Scientist: The target is the cellobiose-specific IIB component of a PTS system from Entomoplasmatales, and the sequence we have may be only one domain of it. The binder is an antibody Fv, with one heavy and one light variable domain. Residues are numbered sequentially along each chain.
Target: MKKILLCCSAGFSTSVLVEKMYNWFDDNDIDVRLEAVPLAQVKSIVTEWDMVLIAPQMAYAINEIKALTDKPVAAIPAAIYQNGSGKEVAELAMSLYK
Starting antibody: VH: EVQLEQSGAELMKPGASVKISCKATGYPFILRSSEWIKQRPGHSLEWIGEIYVKDGDTYYNEKVKGKVTFTADASSNTAYMQLSSLTSEDSAVYYCARWYRSNLYWGQGTTLTVSS VL: DIELTQSPATLSVTPGDSVSLSCRASQSVYMNLHWYQQKSHESPRLLIKYAPLRASGIPSRFSGSGSGTDFTLSINSVETEDFGVYFCQQNLGIKSTFGGGTKLDIK

Here is the predicted structure of the unmutated complex.
């Protein structure tokens, strides 16, 4: 099971993104645990996760998070984040697995 | 159309064991994980645990340690929960539930009555 | 364990009233909070997922709000079919927990 941490702001758009990502993973038969959390919580739990995706508004923290884990850490491109594209964000996540 | 069908009600004696089944049917539902929830009469819902059907990974509430065993048969799209060493405290309705496309689907419940 | 405390335990209303039900988590669950309706002799039904998102087929009179530790389920203009028990659930991490429920009764 793949464990993906999503660092983004709380709100309706975050809930929609999480829903759309789960739909894409289900449609592609990929078992995941996806959790959206605030930046402060990422720092305390990141070692338990397989990767971190960061909303573009929080990309300033990317190097700090990278220092805490040897797992992939990536900022979500603003274009796909703005569109709320669960497919494109999920595809980004899958491209980071090696 | 997506449906979780649980096995029927059980009347058991203390000390016995019981196995409750949960079969997923309906297109395009594919069993990927199964959660199990207990509800005693007049009480809230209690999460028992979870099984991931493909790899057999299981996670249990510590309150049920040694009481409950999850299994699954991917070919029949069926999850199972076995309860052992039954006591009157195990009398409850037991639900299976499954996340699919960010929705949680519920079985109809299986009533277990443990009585001497 | 993350405890969820629901209040009030019972709420008596007349159809047409608007109500708010509270769920408080013992520690932050961020947006990982869901709401269920359970009518007598029925399985629970998902109403709200990930704090504000209505599940498929749920009427717009149901809405959710909150994040972190404080969450609210709102029902605008309660209908007679809405009477029952409402539960919140958190699933941050592996272990999931449910609140104690709020019973919505006819006055």
């Amino acid at each position: 099971m793949k464990k993906i941490l999503l660092c983004c702001s709380a709100g309706f758009s975050t809930s929609v993104l999480v829903e759309k990502m789960y739909n894409w993973f289900d449609d592609n038969d990929i078992d995941v645990r996806l959790e959206a959390v605030p930046l402060a919580q990422v720092k305390s739990i990141v070692t338990e996760w397989d990767m971190v995706l960061i909303a573009p508004q929080m990309a300033y923290a990317i190097n700090e998070i990278k220092a805490l884990t040897d797992k992939p850490v990536a900022a979500i491109p603003a274009a796909i984040y703005q569109n709320g594209s669960g497919k494109e964000v999920a595809e980004l996540a899958m491209s980071l697995y090696k | 159309e997506v449906q979780l069908e649980q096995s029927g009600a059980e009347l058991m004696k203390p000390g016995a064991s019981v196995k409750i089944s949960c079969k997923a049917t309906g297109y395009p539902f594919i069993l990927r994980s199964s959660e199990w929830i207990k509800q005693r009469p007049g009480h809230s819902l209690e999460w028992i645990g979870e099984i991931y059907v493909k790899d057999g990974d299981t996670y249990y509430n510590e309150k049920v340690k040694g009481k409950v065993t999850f299994t699954a048969d991917a070919s029949s799209n069926t999850a199972y929960m076995q309860l052992s060493s039954l006591t009157s405290e195990d009398s409850a309705v037991y639900y299976c539930a499954r996340w699919y496309r960010s929705n949680l689907y519920w079985g109809q419940g299986t009533t277990l009555t443990v009585s001497s | 364990d993350i405890e969820l405390t629901q209040s009030p335990a019972t709420l008596s209303v007349t159809p047409g009233d608007s109500v708010s039900l509270s769920c408080r988590a013992s520690q932050s669950v961020y947006m990982n909070l869901h709401w269920y309706q359970q009518k007598s002799h029925e399985s629970p039904r998902l109403l709200i997922k990930y704090a504000p998102l209505r599940a498929s087929g749920i009427p717009s009179r149901f809405s959710g709000s909150g994040s972190g530790t404080d969450f609210t389920l709102s029902i605008n203009s309660v209908e007679t079919e809405d009477f029952g028990v409402y539960f919140c659930q958190q699933n941050l991490g592996i272990k999931s927990t449910f609140g104690g429920g709020t019973k919505l009764d006819i006055k």
What does the site look like?

Colleague: IIB components carry phosphate during bacterial sugar uptake. The site here combines a loop, Cys8 to Gly11, with the helix that follows it and a nearby strand. One side is small and greasy: Ala10, Ala36, Val37 and Pro38. Another is acidic, with Glu19, Asp26, Asp27, Asp29 and Asp31. Arg33 and Met1 lie within reach too. In the starting model, the light chain covers the greasy side and the heavy chain faces most of the acids.

Scientist: How far can we trust the comparisons?

Colleague: Structures and outcomes alike are computed, not measured: each verdict on binding reflects how a structure prediction model rated the interface. Whether any of these antibodies really binds is unknown.

Scientist: The first step is heavy Ser102→His, in CDR-H3. What does the serine do?

Colleague: Its side chain hydrogen-bonds to the backbone of the target's Glu19 and rests against that residue. The substitution is predicted to be very harmful, so the baseline stays as it is. The model can't settle on a placement for the histidine, leaving no new contacts to read. Perhaps the larger side chain doesn't fit where serine did.

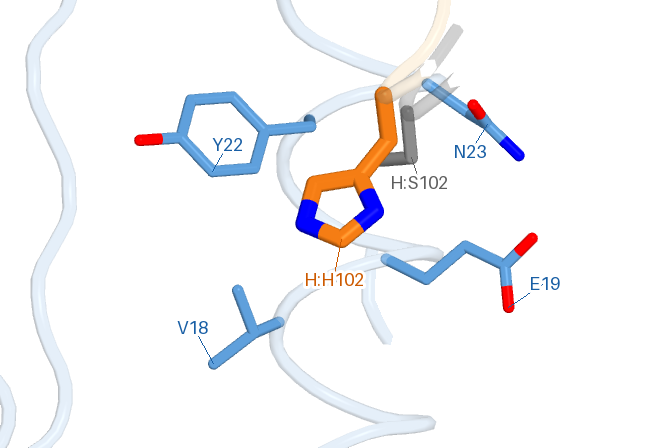
Close-up of heavy Ser102→His, with the old side chain gray, the new one orange and target residues Val18, Glu19, Tyr22 and Asn23 blue. Each close-up shows one of several predicted models, with close polar atoms joined by dashes; only those that persist from model to model count as bonds in the text.

Scientist: Next is Ser102→Arg at the same heavy-chain position. Glu19 is acidic, so could a positive charge help?

Colleague: The serine's contacts with Glu19 are again what is at stake. Arginine is predicted to bind more weakly, and the baseline keeps serine. Its position is uncertain in the model, so no salt bridge can be claimed. Size is again the likelier problem, since arginine is much bulkier than serine.

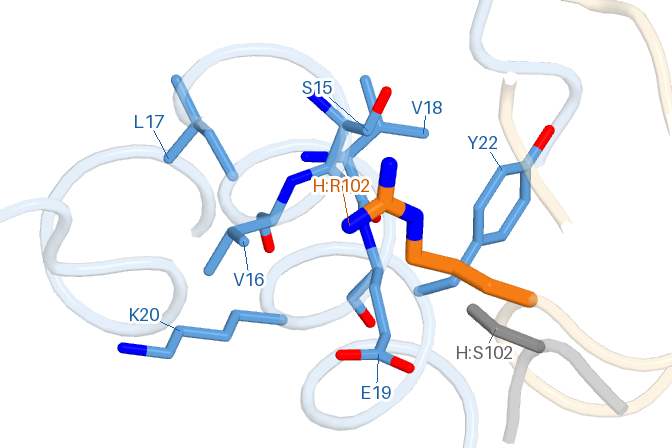
Heavy Ser102→Arg laid onto the earlier design's pose, near target residues Ser15 to Glu19, Lys20 and Tyr22.

Scientist: Now the light chain: Lys49→Gln, a framework residue beside the CDRs. It removes a charge.

Colleague: The lysine forms a salt bridge with the target's Glu19. Losing it is predicted to be harmless, with no real change, and the baseline keeps lysine. Glutamine only grazes Glu19. Elsewhere, heavy Arg32 loses its salt bridges to Asp29 and Asp31 but leans on Tyr22. By inference, the model gives little weight to this one charge pair.

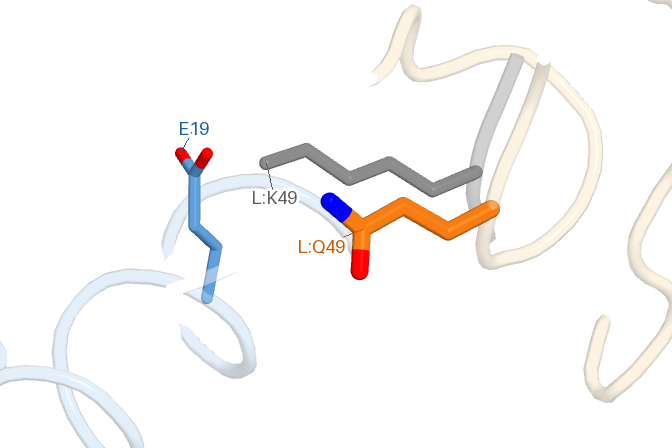
Close-up of light Lys49→Gln beside the target's Glu19.

Scientist: What about light Tyr30→Lys, in CDR-L1?

Colleague: Tyr30 lies against Ala10, Ala36, Val37 and Pro38, and its side chain hydrogen-bonds to the backbone of Cys8 and Ala10. Lysine is predicted to diminish binding severely; the baseline is unchanged. No reliable placement emerges for it. A likely reason is that a charged side chain suits this greasy surface poorly.

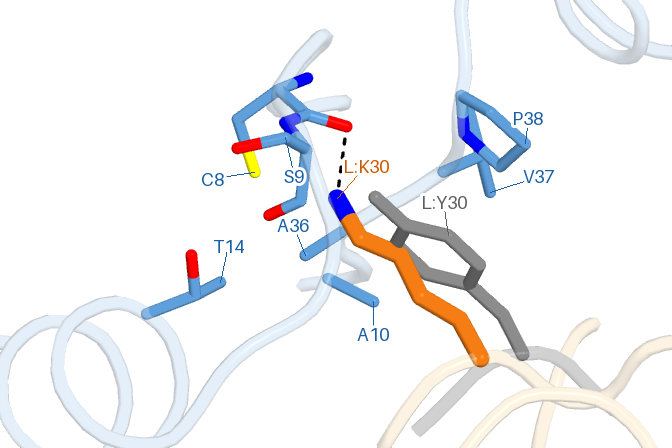
Close-up of light Tyr30→Lys, with target residues Cys8, Ser9, Ala10, Thr14, Ala36, Val37 and Pro38.

Scientist: And Tyr30→Ile, which is greasy but has no ring and no hydroxyl?

Colleague: It gives up the same tyrosine contacts, yet comes out level with the baseline by the score. Tyrosine stays. Isoleucine still packs against Val37 and Pro38, though it loses Ala10, Ala36 and both hydrogen bonds. The inference is that a greasy side chain is acceptable here even without those bonds.

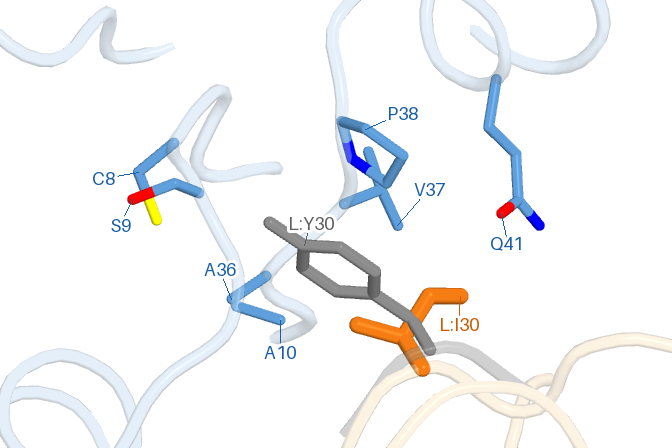
Close-up of light Tyr30→Ile, with target residues Cys8, Ser9, Ala10, Ala36, Val37, Pro38 and Gln41.

Scientist: Heavy Arg101→Lys, in CDR-H3, keeps the positive charge. Is that a safe swap?

Colleague: Arg101 packs on Asn23 and forms a salt bridge with Asp27, while its backbone hydrogen-bonds to Asp26. The lysine version is inferior by the score, so arginine remains in the baseline. The lysine's placement is unclear, and the contacts don't explain why a side chain of the same charge should do worse.

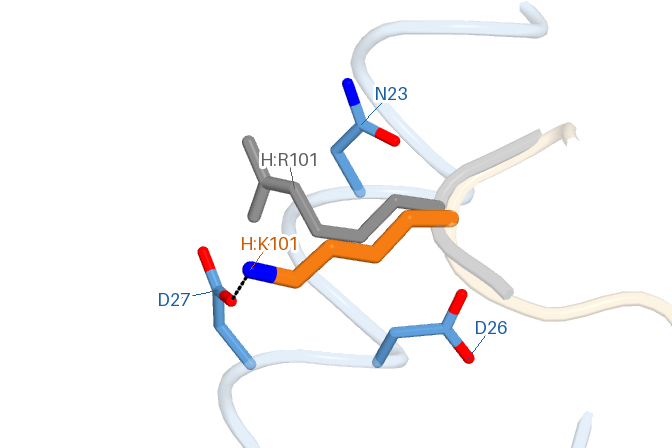
Close-up of heavy Arg101→Lys, with target residues Asn23, Asp26 and Asp27.

Scientist: Back to heavy Ser102, this time Ser102→Gln. It is polar and uncharged, so might it keep the link to Glu19?

Colleague: That link is the serine side chain's hydrogen bond to Glu19's backbone, along with close packing. Glutamine is predicted to bind much more weakly, and serine is retained. Its pose is unresolved. Histidine, arginine and glutamine are all larger than serine and all fare worse, which suggests that space is short here.

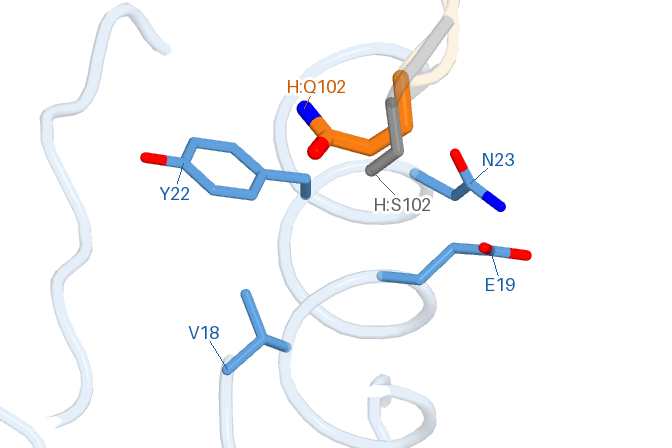
Close-up of heavy Ser102→Gln, with target residues Val18, Glu19, Tyr22 and Asn23.

Scientist: Light Pro52→Ile, in CDR-L2, trades one greasy residue for another. What does the proline touch?

Colleague: It packs on the target's Phe12 and Ser15. The substitution is predicted to be harmful, and the baseline holds on to proline. With isoleucine poorly placed in the model, the contacts give no clear cause. Greasiness alone evidently isn't enough; proline's rigidity may matter.

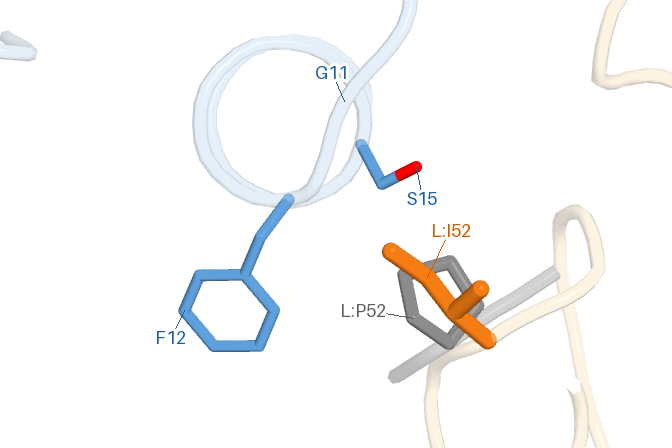
Close-up of light Pro52→Ile, with target residues Gly11, Phe12 and Ser15.

Scientist: Heavy Arg101→His is next. Does it hold the acidic patch?

Colleague: Arginine's ties there are the salt bridge to Asp27, the packing on Asn23 and the backbone bond to Asp26. With histidine, predicted binding is essentially unchanged, so the baseline isn't replaced. The backbone bond to Asp26 survives, and a hydrogen bond to Asp27 takes the salt bridge's place. Those retained polar links probably explain the tolerance.

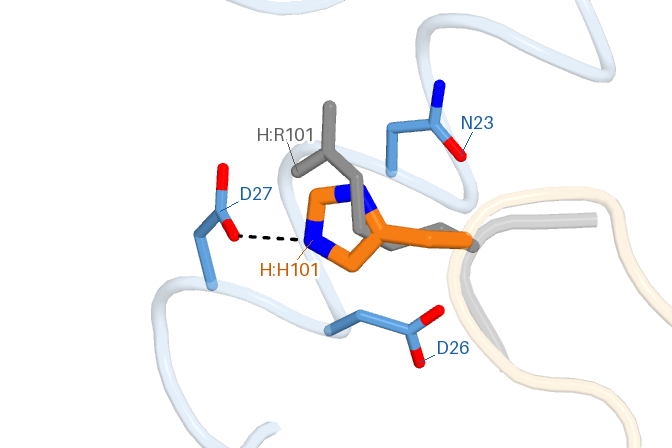
Close-up of heavy Arg101→His, with target residues Asn23, Asp26 and Asp27.

Scientist: Light Met31→Trp, in CDR-L1, adds a large ring next to Tyr30. Is there room?

Colleague: Met31 packs on Ala10 and Gly11 of the target's loop. Tryptophan is predicted to be very harmful, and methionine stays in the baseline. The model finds no dependable position for the new ring. Its bulk is the likely obstacle against this tight stretch of loop.

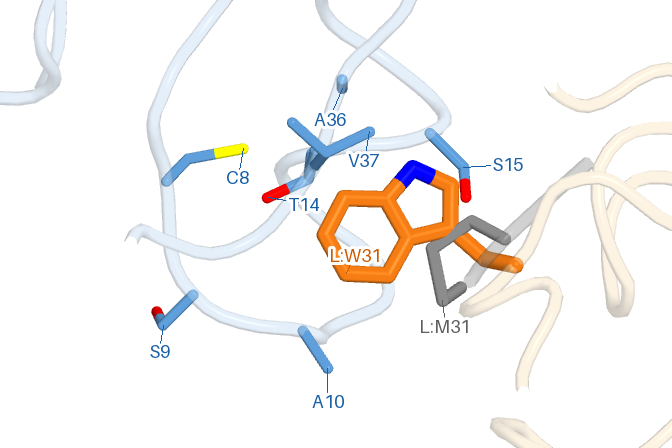
Close-up of light Met31→Trp, with target residues Cys8, Ser9, Ala10, Thr14, Ser15, Ala36 and Val37.

Scientist: Heavy Arg32→Asn, in CDR-H1, takes away a positive charge facing several aspartates.

Colleague: Three of them, in fact: Arg32 forms salt bridges with Asp26, Asp29 and Asp31. Even so, the asparagine version scores about level, and the baseline keeps arginine. Asparagine makes only slight contact with Asp26, Asp31 and Val32, while light Met31 gains packing on Thr14. Apparently the model doesn't depend on these salt bridges, however persuasive they look.

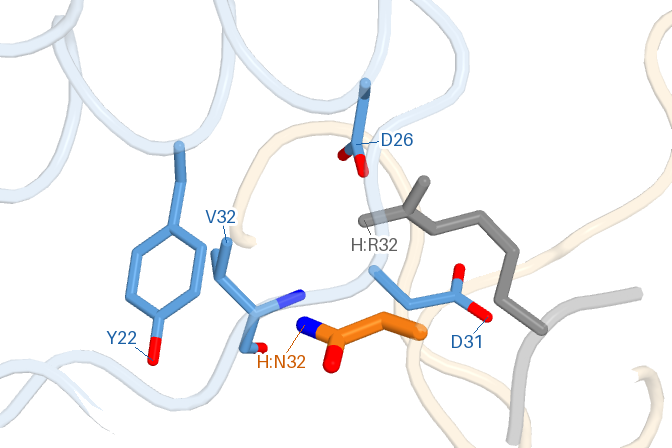
Heavy Arg32→Asn, with the old binder laid onto the new pose, near target residues Tyr22, Asp26, Asp31 and Val32.

Scientist: Light Tyr30→Phe keeps the ring and drops only the hydroxyl. What happens?

Colleague: The hydroxyl's loss costs the hydrogen bonds to the backbone of Cys8 and Ala10. Yet phenylalanine is predicted to boost binding strongly, and it joins the baseline. The ring keeps its packing on Ala10, Ala36, Val37 and Pro38 and adds Cys8 and Ser9. Set beside lysine and isoleucine, this suggests that a greasy aromatic ring suits the surface best.

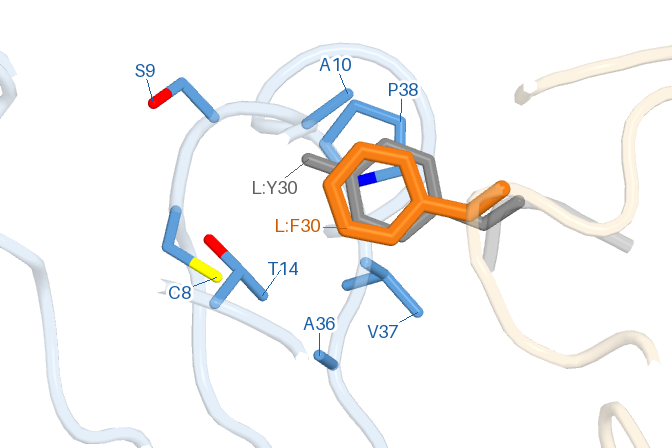
Close-up of light Tyr30→Phe, with target residues Cys8, Ser9, Ala10, Thr14, Ala36, Val37 and Pro38.

Scientist: With light Phe30 in place, the next step is heavy Tyr52→Trp, in CDR-H2.

Colleague: Tyr52 packs on the target's Met1 and hydrogen-bonds to Arg33. Tryptophan is predicted to bind more tightly, so it is carried forward as well. It packs on both Met1 and Asp31, and heavy Tyr59 now reaches Met1 too. The wider ring's extra coverage probably outweighs the lost bond to Arg33.

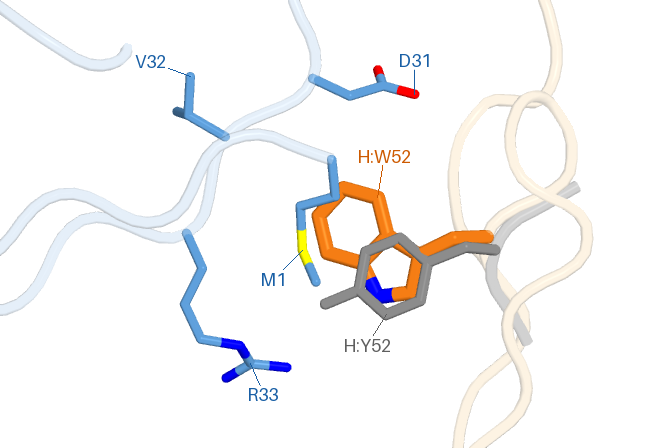
Close-up of heavy Tyr52→Trp, with target residues Met1, Asp31, Val32 and Arg33.

Scientist: Light Asn32→Phe would put another ring in CDR-L1. Does that help as well?

Colleague: Asn32's side chain hydrogen-bonds to the backbone of Ala36. Replacing it is predicted to be harmful, and the baseline keeps asparagine. This happens although the new ring packs on Glu35 and Ala36, and light Tyr50 and Leu92 each pick up a glutamate contact. The lost hydrogen bond may cost more than the packing returns.

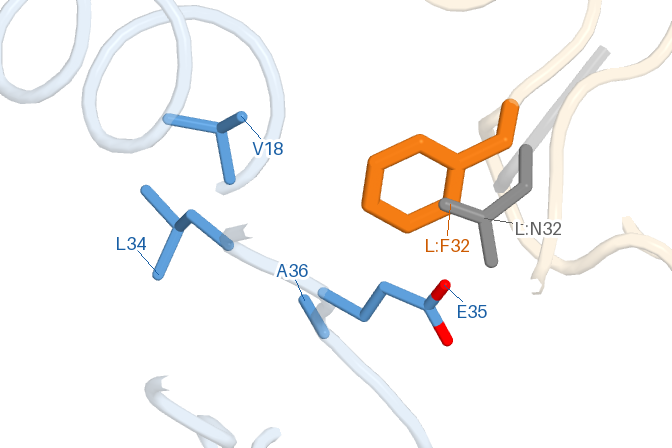
Close-up of light Asn32→Phe, with target residues Val18, Leu34, Glu35 and Ala36.

Scientist: Light Asn91→His, in CDR-L3?

Colleague: Asn91 has only a faint contact with Glu35. The substitution is predicted to be harmless, neither gain nor loss, and asparagine stays. Histidine brushes Arg33 and Glu35 just as lightly. A side chain so little involved in the interface would be expected to matter little.

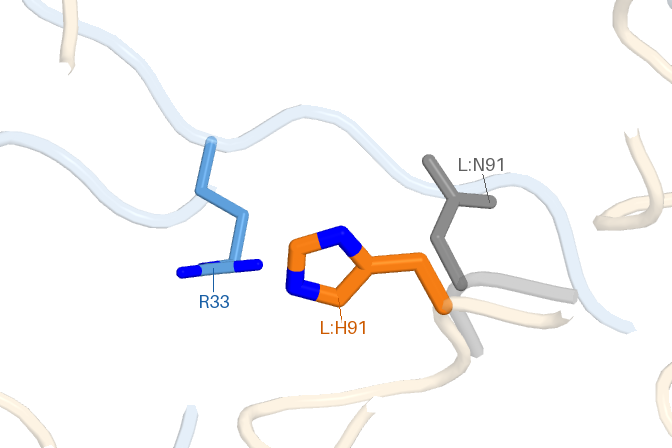
Close-up of light Asn91→His beside the target's Arg33.

Scientist: Then light Ile94→Phe, also in CDR-L3. What is isoleucine doing by this point?

Colleague: Very little: in the current baseline it just reaches Arg33. Phenylalanine is superior by the score and becomes part of the baseline. It packs on Met1, Lys3 and Arg33, where isoleucine had one weak contact. The larger aromatic surface is the probable reason.

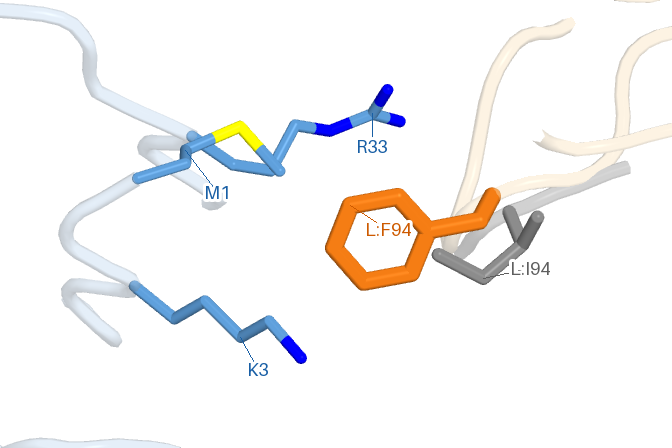
Close-up of light Ile94→Phe, with target residues Met1, Lys3 and Arg33.

Scientist: Heavy Arg101→Lys comes up again, now on the improved baseline. Same verdict?

Colleague: Arginine has the same partners as before: Asn23, Asp26 and Asp27. This time lysine is predicted to make no real difference, and arginine stays. Lysine now has a clear pose, keeping the Asp27 salt bridge and the backbone bond to Asp26. So the penalty seen earlier depends on the surrounding design, though the contacts don't show how.

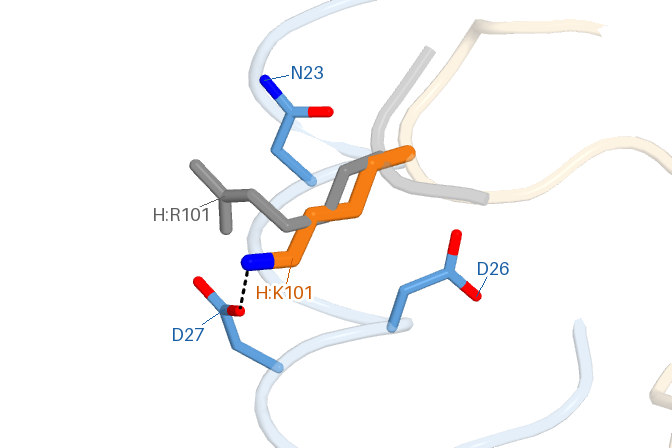
Close-up of heavy Arg101→Lys in the later baseline, with target residues Asn23, Asp26 and Asp27.

Scientist: And light Gly93→Asn, in CDR-L3, which gives a bare position a side chain?

Colleague: Gly93 hydrogen-bonds through its backbone to Arg33 and Glu35. Asparagine leaves predicted binding about where it was, so glycine is kept. The backbone bond to Glu35 remains and the one to Arg33 goes, while the new side chain packs on Ile45 and hydrogen-bonds to Glu48 and Trp49. Gains and losses may roughly cancel.

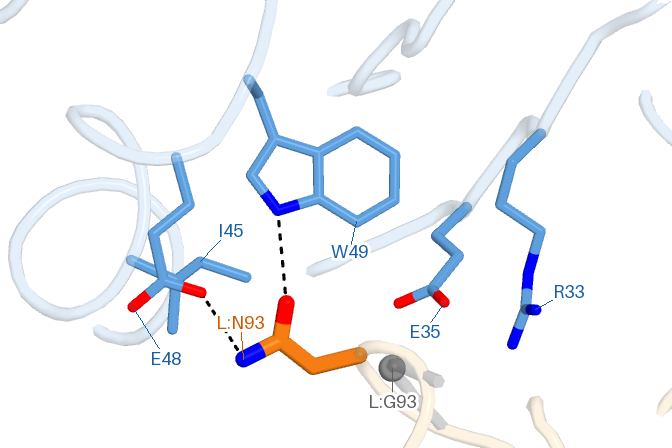
Close-up of light Gly93→Asn, with target residues Arg33, Glu35, Ile45, Glu48 and Trp49.

Scientist: Where does that leave the baseline?

Colleague: The best design carries three substitutions: light Tyr30→Phe, heavy Tyr52→Trp and light Ile94→Phe. Together they are predicted to bind far more tightly than the start, with a confidently modelled interface.
Final antibody: VH: EVQLEQSGAELMKPGASVKISCKATGYPFILRSSEWIKQRPGHSLEWIGEIWVKDGDTYYNEKVKGKVTFTADASSNTAYMQLSSLTSEDSAVYYCARWYRSNLYWGQGTTLTVSS VL: DIELTQSPATLSVTPGDSVSLSCRASQSVFMNLHWYQQKSHESPRLLIKYAPLRASGIPSRFSGSGSGTDFTLSINSVETEDFGVYFCQQNLGFKSTFGGGTKLDIK

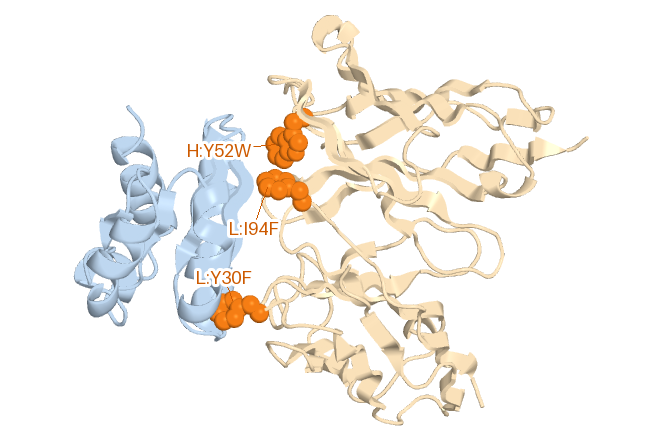
The whole final complex, with the target pale blue, the binder pale orange and the side chains that differ from the start shown as orange spheres.

Scientist: So what does this target want from a binder?

Colleague: The predictions favor aromatic, greasy surface in three places. Light 30 wants phenylalanine against Ala10, Ala36, Val37 and Pro38; isoleucine matches tyrosine there, and lysine is to be avoided. Heavy 52 favors tryptophan over Met1 and Asp31, and light 94 favors phenylalanine over Met1, Lys3 and Arg33.

Scientist: Would more rings elsewhere be better still?

Colleague: Not by these predictions. Tryptophan at light 31 and phenylalanine at light 32 both do worse, so methionine and the hydrogen-bonding asparagine are better kept. Heavy 102 favors small serine beside Glu19, as all three larger replacements lose. Light 52 favors proline over isoleucine, for reasons the contacts leave open.

Scientist: And the acidic patch?

Colleague: Positive charge fits it, but isn't shown to drive predicted binding. Heavy Arg32 and light Lys49 can each lose their charge without a clear penalty. At heavy 101, histidine is tolerated, while lysine is harmful in the starting design and harmless in the later one, so arginine is the cautious choice. Light 91 and 93 tolerate the single change tried at each. For this target, the predictions favor well-placed rings on the greasy patch and around Met1, with small or polar residues kept where space is short or a backbone needs a partner.